# Reading a nanobody's interface with a cupin domain protein

The target is an (S)-ureidoglycine aminohydrolase cupin domain-containing protein from Gammaproteobacteria.

Target sequence: MNQKLTVFRELDIQPVRDLPFFEEVLEGTPHTLTSKYYHDEQQGRISGEWEASVGAWRIDYKVWEFCHVLGGRCVIELEGCAPVTLAAGDTFIIEPGAKGKWTVLEDMKKNFVILLPAS

Starting nanobody, numbered sequentially like the target: QVQLVESGGGLVQAGGSLRLSCAASGISVSLVIMAWYRQDPGKQRALVARITTSGRTIYDDSVKGRFTISRDNAKNTVHLQMNSLKPEDTAVYYCNAGWSNIDLEYWGQGTQVTVSS

Here is the predicted structure of the unmutated complex.
């Protein structure tokens, strides 16, 4: 049944731990927990909530992602760019081709929208 | 739909070699982290080898120097070359693909590797 409106608070899903998908852990033992509330496989659209514990890891983005920080604090440092500190209330976009380091300074939580590249 | 199909498993004597292949469709192996996991009866799947989008490789200590993961972008395949096989390498081996830094992954159906003494 196709529904044109999806309300996340009405869904009962189990969050998924996704540690194997770090490019390279650089500091600590960060863990992630993802609640994937929306997934359109045909169009490659994903949205939900994501949590991460303190640590740092290498990123090599192949997707487009919008993020809205709900709590905590992180630093994103892309190659050749100054580091950017992001905290609750901040919004940002990461585009395909972004490479660098994601550091979580305080356990963080965000909403996200991901667009997978066209197949 | 994304599909991962393993092949190359079978029965081999200790000291022998096998080459596992994973053919991907619906996704480019160049865009994702590719991995091989193993599963023993009654246990959780365990990482054997991983190749990141940048080409970095990570191996379980028990297989370092004996197994090699590789990616062939032109054929859209990933391989696990398994040399100097031991009976303890006996397991079902699974191909895994996942998008970096997000919770979206895919699994193959598995291929049995049996190493006899």
């Amino acid at each position: 049944m196709n529904q044109k409106l999806t309300v996340f608070r009405e869904l009962d899903i189990q969050p998924v731990r996704d540690l194997p998908f770090f490019e390279e852990v650089l500091e600590g033992t960060p863990h992630t927990l993802t609640s994937k509330y929306y997934h359109d496989e045909q169009q490659g659209r994903i949205s939900g909530e994501w949590e991460a514990s303190v640590g740092a890891w290498r990123i090599d983005y192949k997707v487009w992602e919008f993020c809205h920080v709900l709590g905590g604090r992180c630093v994103i440092e892309l190659e050749g760019c100054a580091p950017v500190t992001l905290a609750a209330g901040d919004t940002f976009i990461i585009e395909p081709g972004a490479k660098g380091k994601w550091t979580v300074l305080e356990d963080m939580k965000k909403n996200f929208v991901i667009l997978l590249p066209a197949s | 739909q994304v599909q991962l199909v393993e092949s190359g498993g079978g029965l081999v004597q200790a000291g022998g070699s096998l080459r596992l292949s994973c053919a991907a469709s619906g996704i480019s192996v160049s865009l994702v982290i590719m991995a091989w996991y193993r599963q023993d009866p009654g246990k959780q799947r365990a990482l054997v080898a991983r190749i990141t989008t940048s080409g970095r490789t990570i191996y379980d200590d028990s297989v370092k120097g004996r197994f090699t993961i590789s990616r062939d972008n032109a054929k859209n395949t990933v391989h696990l070359q398994m040399n100097s096989l031991k009976p303890e390498d006996t397991a079902v081996y699974y191909c895994n693909a996942g998008w970096s830094n997000i919770d979206l992954e895919y699994w193959g159906q598995g291929t049995q590797v049996t190493v006899s003494s």

All structures here are computed, and the effect of each sequence change is inferred from them rather than measured.

## CDR1 and CDR3

What does I33D/G98V/W99Y/D103E do to the starting nanobody, the first parent sequence? In CDR1, I33 rests on target F21 and E23. In CDR3, G98 has no steady contact, W99 lies against target K62, V63, L116 and P117, and D103 meets target V16 and T34, its backbone hydrogen bonding to K36.

Result: The variant is predicted to bind far worse. D33 puts a negative charge beside target E23, Y99 loses target K62, and E103 loses the bond to target K36. Repulsion may contribute, but no replacement is tested alone.

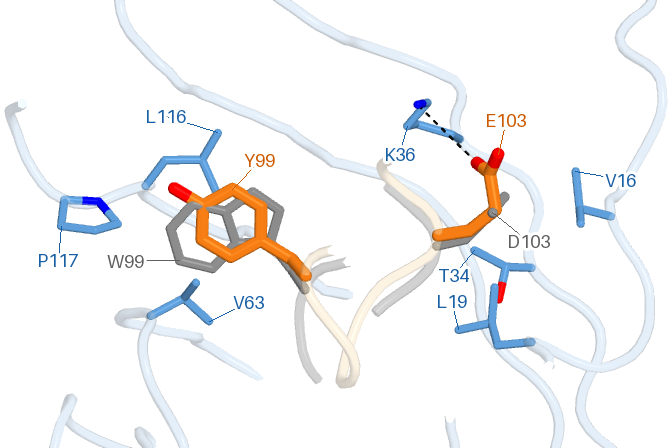
Binder D103E and W99Y near target T34, K36, V63 and L116, with old side chains gray, new ones orange and target residues blue. Here and below, any dashes link polar atoms that lie close in one sampled model; the text counts only contacts that most of the models share.

How does S30Y/A97F/N101F/D103S fare? Binder S30 grazes target K62, and A97 makes no lasting contact. N101 hydrogen bonds to target W57 and leans on Y61, while D103 meets target V16, T34 and K36.

Result: It comes out far behind in the prediction. F101 packs against target Y61, V63 and I114, and S103 bonds to target D18, but binder I102 loses target I114. The larger side chains may displace existing packing.

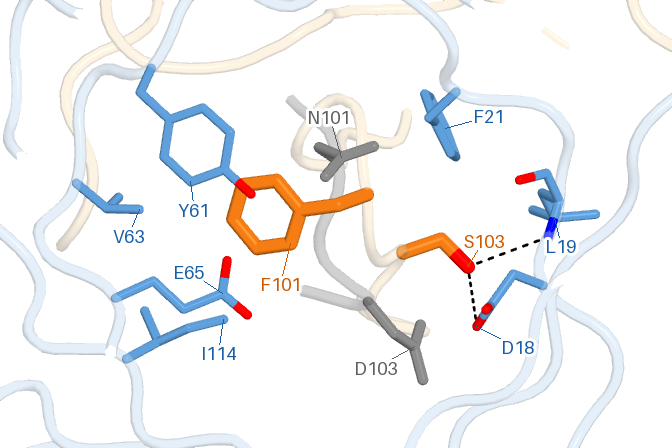
Binder N101F and D103S with target D18, Y61, V63 and I114.

## CDR2 and the edge of CDR3

Binder R50, in CDR2, only brushes target F21. What happens with R50Y?

Result: The calculation disfavors it. Y50 finds no steady partner, and binder L31 gains contact with target P117. These small shifts do not explain the loss.

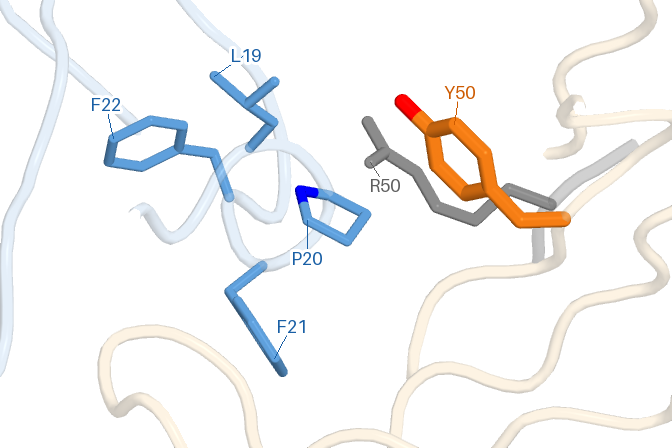
Binder R50Y beside target P20, F21 and F22.

What is the effect of T53G? This CDR2 threonine hydrogen bonds to target E23 and D60 and packs against E23 and K62.

Result: T53G is predicted to diminish binding. G53 holds no steady contact, and binder I33 loses target E23. Removing the side chain probably leaves a gap and loosens the loop.

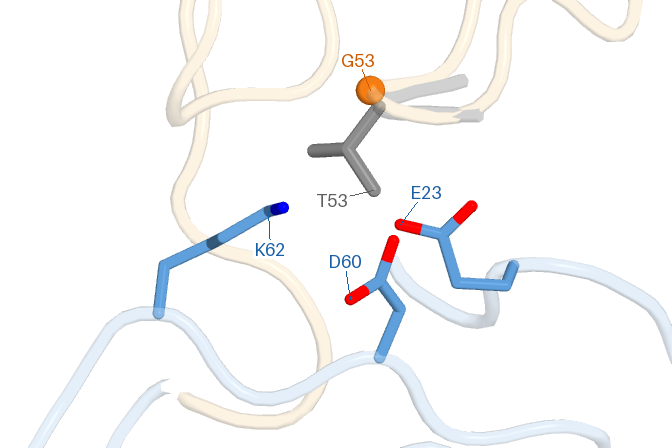
Binder T53G with target E23, D60 and K62.

In CDR3, L104 nestles against target H39, I46 and L116. How does L104Y compare?

Result: It is predicted to bind worse. Y104 keeps those neighbours, reaches target K36 and hydrogen bonds to H39, but the backbone of binder D103 loses its bond to target K36. The ring may nudge the loop out of place, so added contacts need not mean a better fit.

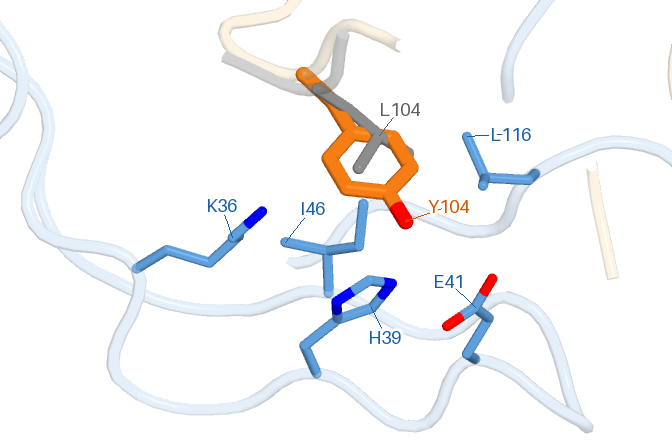
Binder L104Y among target K36, H39, I46 and L116.

What about T53L, at the threonine that bonds to target E23 and D60 and touches K62?

Result: The calculation favors it, and T53L enters the parent sequence. L53 keeps the backbone bond to target E23 and packs on D60 and K62, while neighbouring binder S54 now bonds to E23. Taken with the glycine variant, this suggests that filling the space matters more than the threonine hydroxyl.

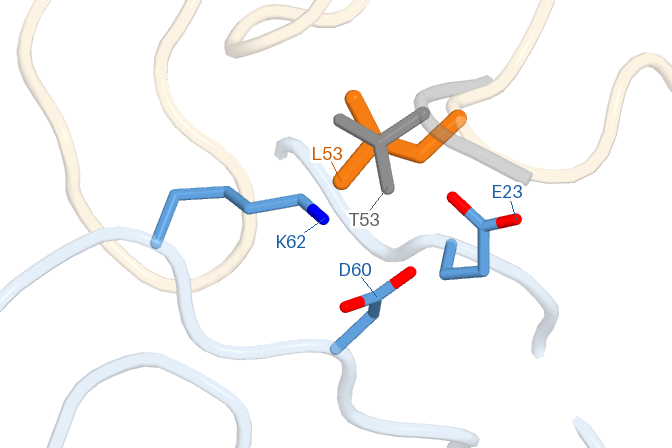
Binder T53L with target E23, D60 and K62.

## Around target P20 and F21

Binder G98, in CDR3, now lightly touches target F21. What does G98L do?

Result: It comes out behind in the prediction. L98 still only skims target F21, while binder W99 loses target K62 and binder E105 loses F21. Leucine seems to disturb its neighbours without earning a contact of its own.

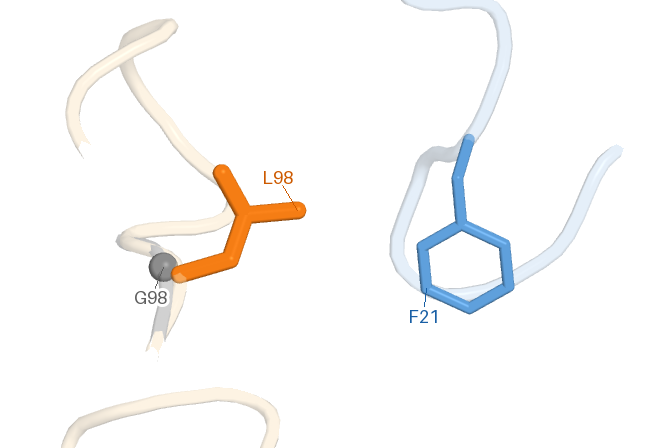
Binder G98L beside target F21.

How does S100Y fare, given that this CDR3 serine hydrogen bonds to the backbone of target F21?

Result: The replacement is predicted to diminish binding. Y100 merely grazes target F21, I59 and Y61, and binder N101 loses its backbone bond with F21 and its packing on Y61. A small residue probably lets the two backbones approach more closely.

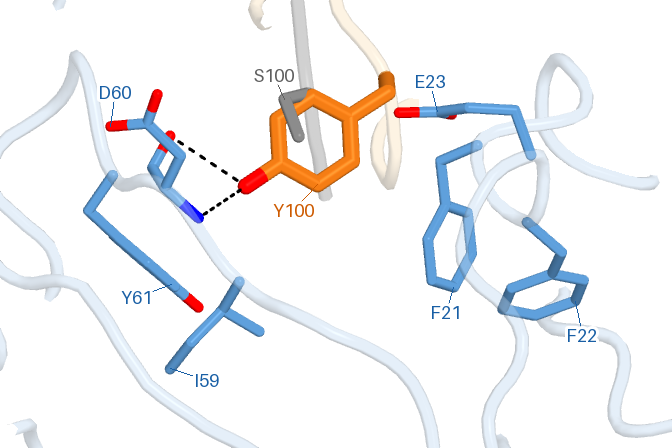
Binder S100Y near target F21, I59 and Y61.

In this parent sequence, binder R50 makes faint contact with target P20. What follows from R50W?

Result: The variant is predicted to bind worse. W50 packs on target P20, but binder N101 loses target Y61. As with tyrosine, an aromatic ring seems a poor substitute for the flexible arginine, though the contacts do not settle why.

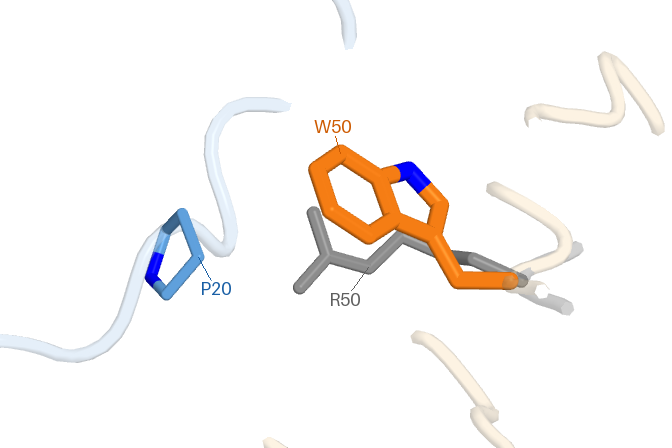
Binder R50W beside target P20.

What happens with N96G, at the base of CDR3, where the asparagine hardly reaches target F21?

Result: It is strongly disfavored by the calculation. G96 has no steady contact, and so small a change cannot explain the drop. The asparagine may help hold the loop's shape, which glycine would relax.

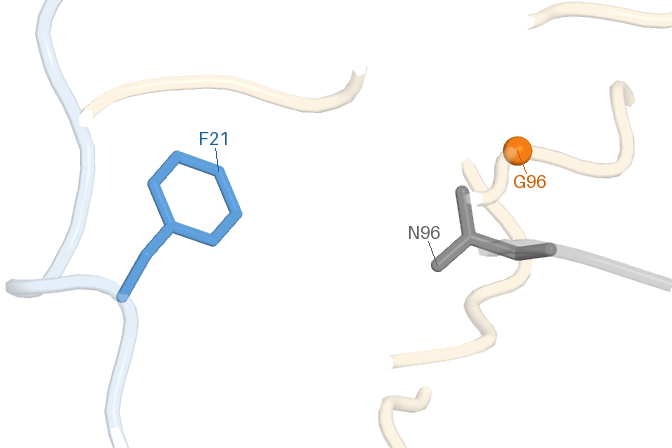
Binder N96G near target F21.

## CDR3 along the target's strands

What does S54E/G98K/N101Q/D103P do? Binder S54 bonds to target E23, and G98 brushes target F21. N101 shares a backbone bond with target F21 and packs on I59 and Y61. D103 touches target T34 and the like-charged D18, and its backbone bonds to K36.

Result: Predicted binding is about unchanged, so the parent sequence stays. In a shifted pose, K98 forms a salt bridge with target D18, Q101 bonds to the backbone of target D60, and P103 packs on target V16, D18 and T34. However, E54 sits near the like-charged target D60, and binder S52's predecessor-free threonine, T52, and L53 lose their bonds to target E23. Gains and losses may cancel.

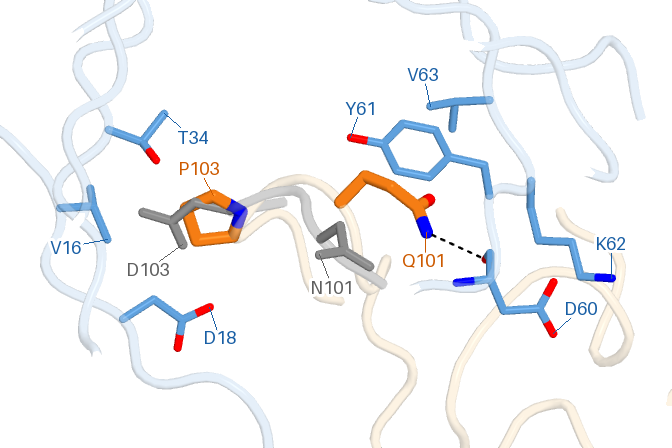
Binder N101Q and D103P with target V16, D18, T34, D60 and Y61.

How does R50S/L53S/D103Q/L104T compare? Binder R50 skims target P20, and L53 bonds to target E23 and packs on D60 and K62. D103 meets target D18, T34 and K36, and L104 rests on target H39 and I46.

Result: It comes out behind in the prediction. S50 has no steady partner, S53 barely reaches its neighbours, Q103 loses the bond to target K36, and T104 loses target H39. Thinner packing is a plausible cause, though it cannot be pinned on one position.

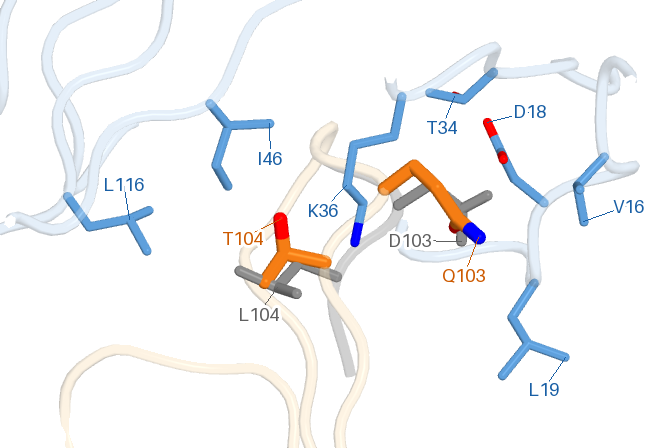
Binder D103Q and L104T with target D18, T34, K36 and I46.

What is the effect of S100E/N101V/D103E/E105D? Binder S100 and N101 bond to the backbone of target F21, and N101 also touches I59 and Y61. D103 meets target T34 and K36, E105 packs on target F21, and both acids lie near target D18.

Result: The variant is predicted to bind far worse. The bonds to target F21 disappear, E100 lies against target I59 and D60, V101 packs on target Y61 and V63, and D105 stays near D18. Extra negative charge may suit this acidic surface poorly.

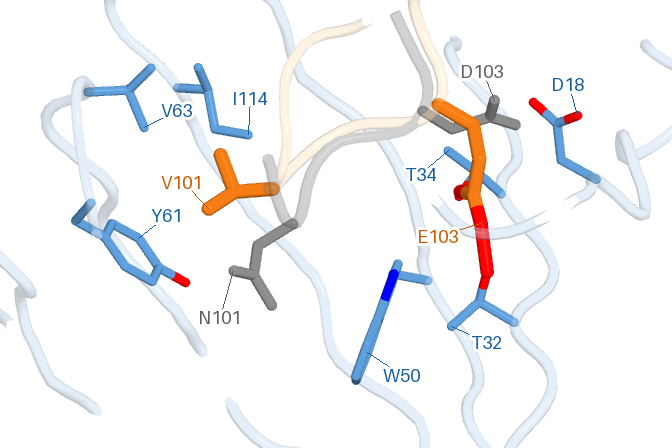
Binder D103E and N101V with target T32, T34, Y61 and V63.

Binder N101 pairs with the backbone of target F21 and lies against I59 and Y61. What does N101R do?

Result: It is predicted to diminish binding sharply, and no reliable pose emerges. There are no new contacts to read, but a long, charged side chain may not fit this largely hydrophobic site.

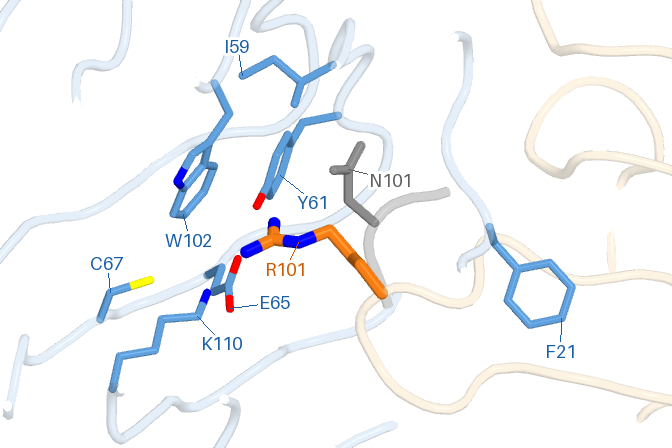
Binder N101R, laid onto the parent's pose, with target F21, I59 and Y61.

What happens with Y106M, where the CDR3 tyrosine just grazes target L116?

Result: The calculation disfavors it. M106 has no steady contact. The interface offers little explanation, and the ring may instead support the nanobody's own loop.

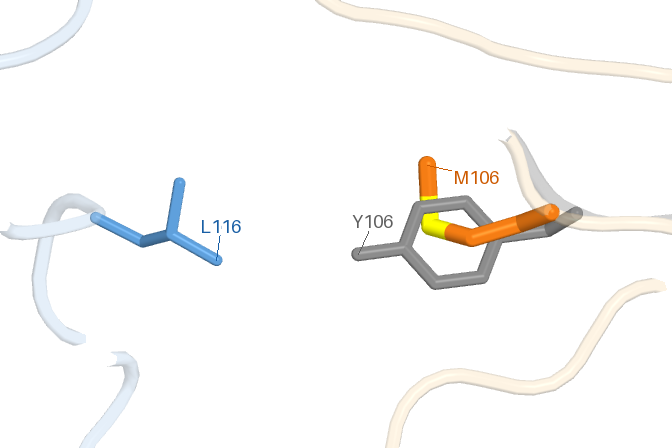
Binder Y106M near target L116.

How does S54M/G98R/N101Q/D103P fare? As before, binder S54 bonds to target E23, G98 brushes target F21, N101 meets target F21, I59 and Y61, and D103 meets target D18, T34 and K36.

Result: It is predicted to boost binding, and all four replacements join the parent sequence. The pose shifts. M54 keeps a backbone bond to target E23 and packs on E23, R58, D60 and K99. R98 forms a salt bridge with target D18 and lies on F22. Q101 bonds to the backbone of target D60 and K62, P103 packs on target V16 and T34, and binder I102 gains target I46 and F112.

This variant differs from S54E/G98K/N101Q/D103P only at 54 and 98, so its advantage over that one comes from either or both. Methionine avoids a like charge beside target D60, and arginine offers a flat face to target F22.

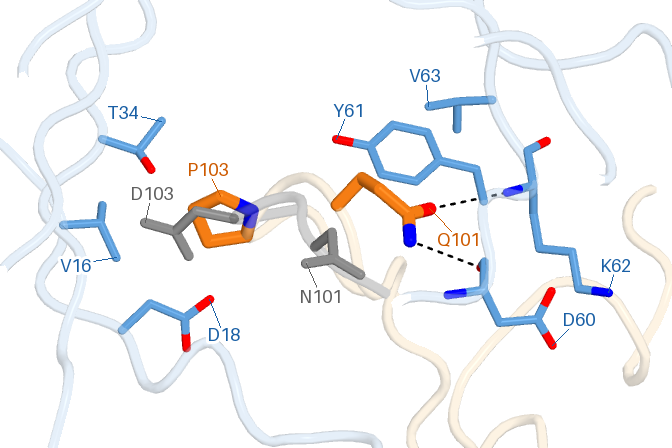
Binder N101Q and D103P with target V16, T34, D60, Y61 and K62.

Binder I102 now packs against target I46, F112 and I114. What does I102V do?

Result: The prediction shows no real difference, and isoleucine stays. V102 keeps target I46 and I114 but loses F112, and binder Q101 loses its bond to target K62. This hydrophobic patch appears to tolerate a slightly smaller branched residue.

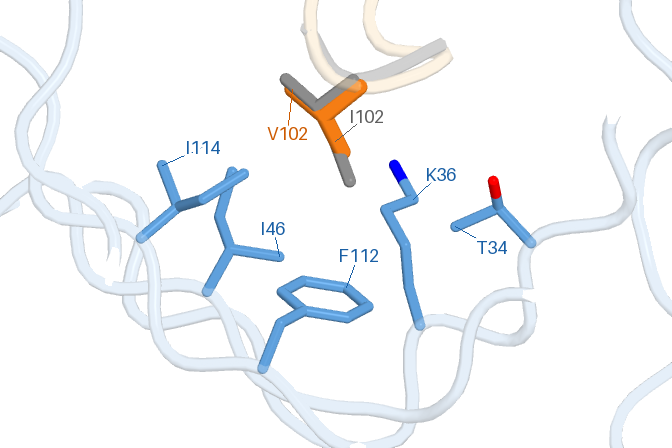
Binder I102V with target I46, F112 and I114.

## The rim and target F22 to E24

What is the effect of G26H/R56Y/R98S/Y106A? In CDR1, the G26 backbone bonds to target S119. In CDR2, R56 bonds to the backbone of target E23 and packs on E24. R98 pairs with target D18 and rests on F22, while Y106 has no steady contact.

Result: The variant falls far behind in the prediction, with no dependable pose. Removing two arginines that face acidic residues is a plausible cause, but the other replacements may share the blame.

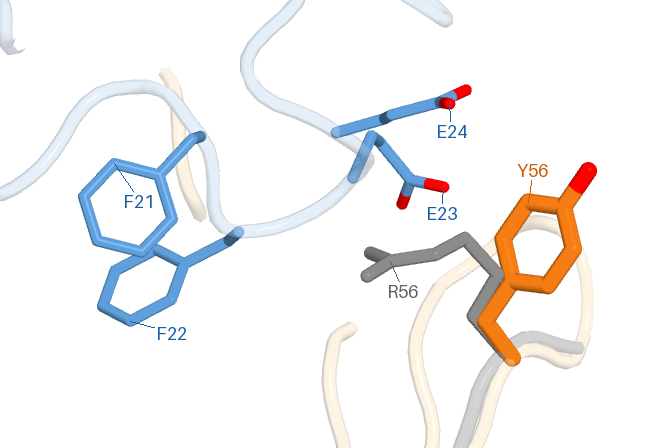
Binder R56Y, laid onto the parent's pose, with target F22, E23 and E24.

Binder T52, in CDR2, hydrogen bonds to target E23 and packs against it. How does T52S compare?

Result: It is predicted to bind better and is carried forward. S52 keeps the hydrogen bond and now packs on target F22. Dropping the methyl group may let the loop settle closer while preserving the hydroxyl.

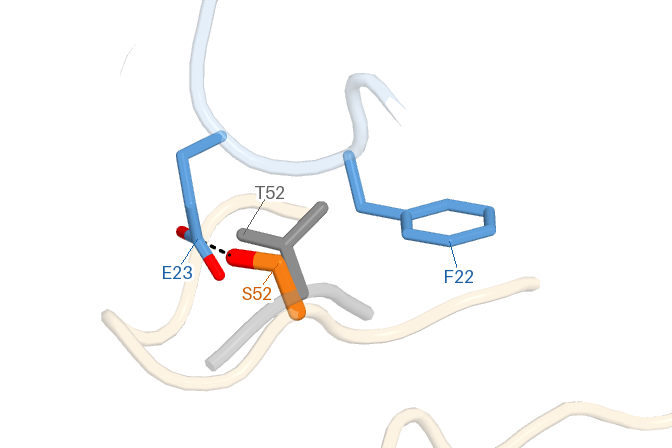
Binder T52S with target F22 and E23.

## What this target wants from a binder

The best design carries T52S/L53-containing CDR2 changes together with the new CDR3, in full T52S/T53L/S54M/G98R/N101Q/D103P. It is predicted to bind far better than the start, with a confidently modelled interface.

Its sequence: QVQLVESGGGLVQAGGSLRLSCAASGISVSLVIMAWYRQDPGKQRALVARISLMGRTIYDDSVKGRFTISRDNAKNTVHLQMNSLKPEDTAVYYCNARWSQIPLEYWGQGTQVTVSS

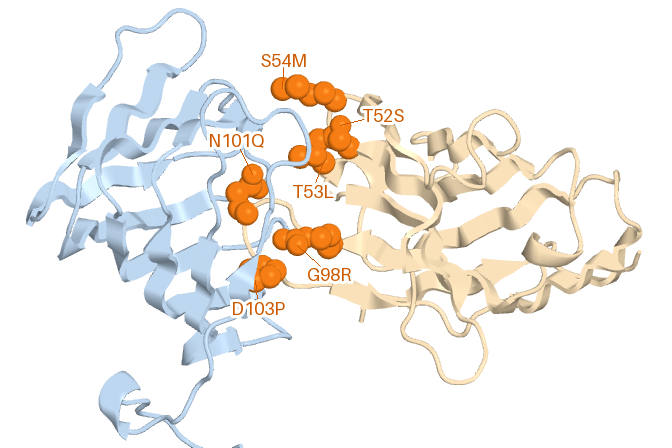
The whole final complex, with the target pale blue, the binder pale orange and the side chains that differ from the start as orange spheres.

In CDR2, the predictions favor a small hydroxyl at binder 52 for target E23 and leucine at 53 against target D60 and K62. Methionine at 54 extends that packing, and the backbone at 53 and 54 bonds to E23. Binder I33 and R50 rest on target F22, and R56 on E23.

In CDR3, they favor arginine at 98 for target D18 and F22, glutamine at 101 for the backbone of target D60, and proline at 103 against target V16 and T34, although these arrive as a group with M54. Hydrophobic residues carry the rest: W99 on target V63, L116 and P117, isoleucine or valine at 102 on target I46 and I114, and L104 on target H39.

The predictions disfavor aromatic replacements at binder 50, 100 and 104, leucine at 98, arginine at 101 and glycine at 53. Combined variants also suggest avoiding new acids near target E23 and D60. Finally, they favor keeping N96 and Y106, whose replacement is predicted to weaken binding even though they hardly touch the target.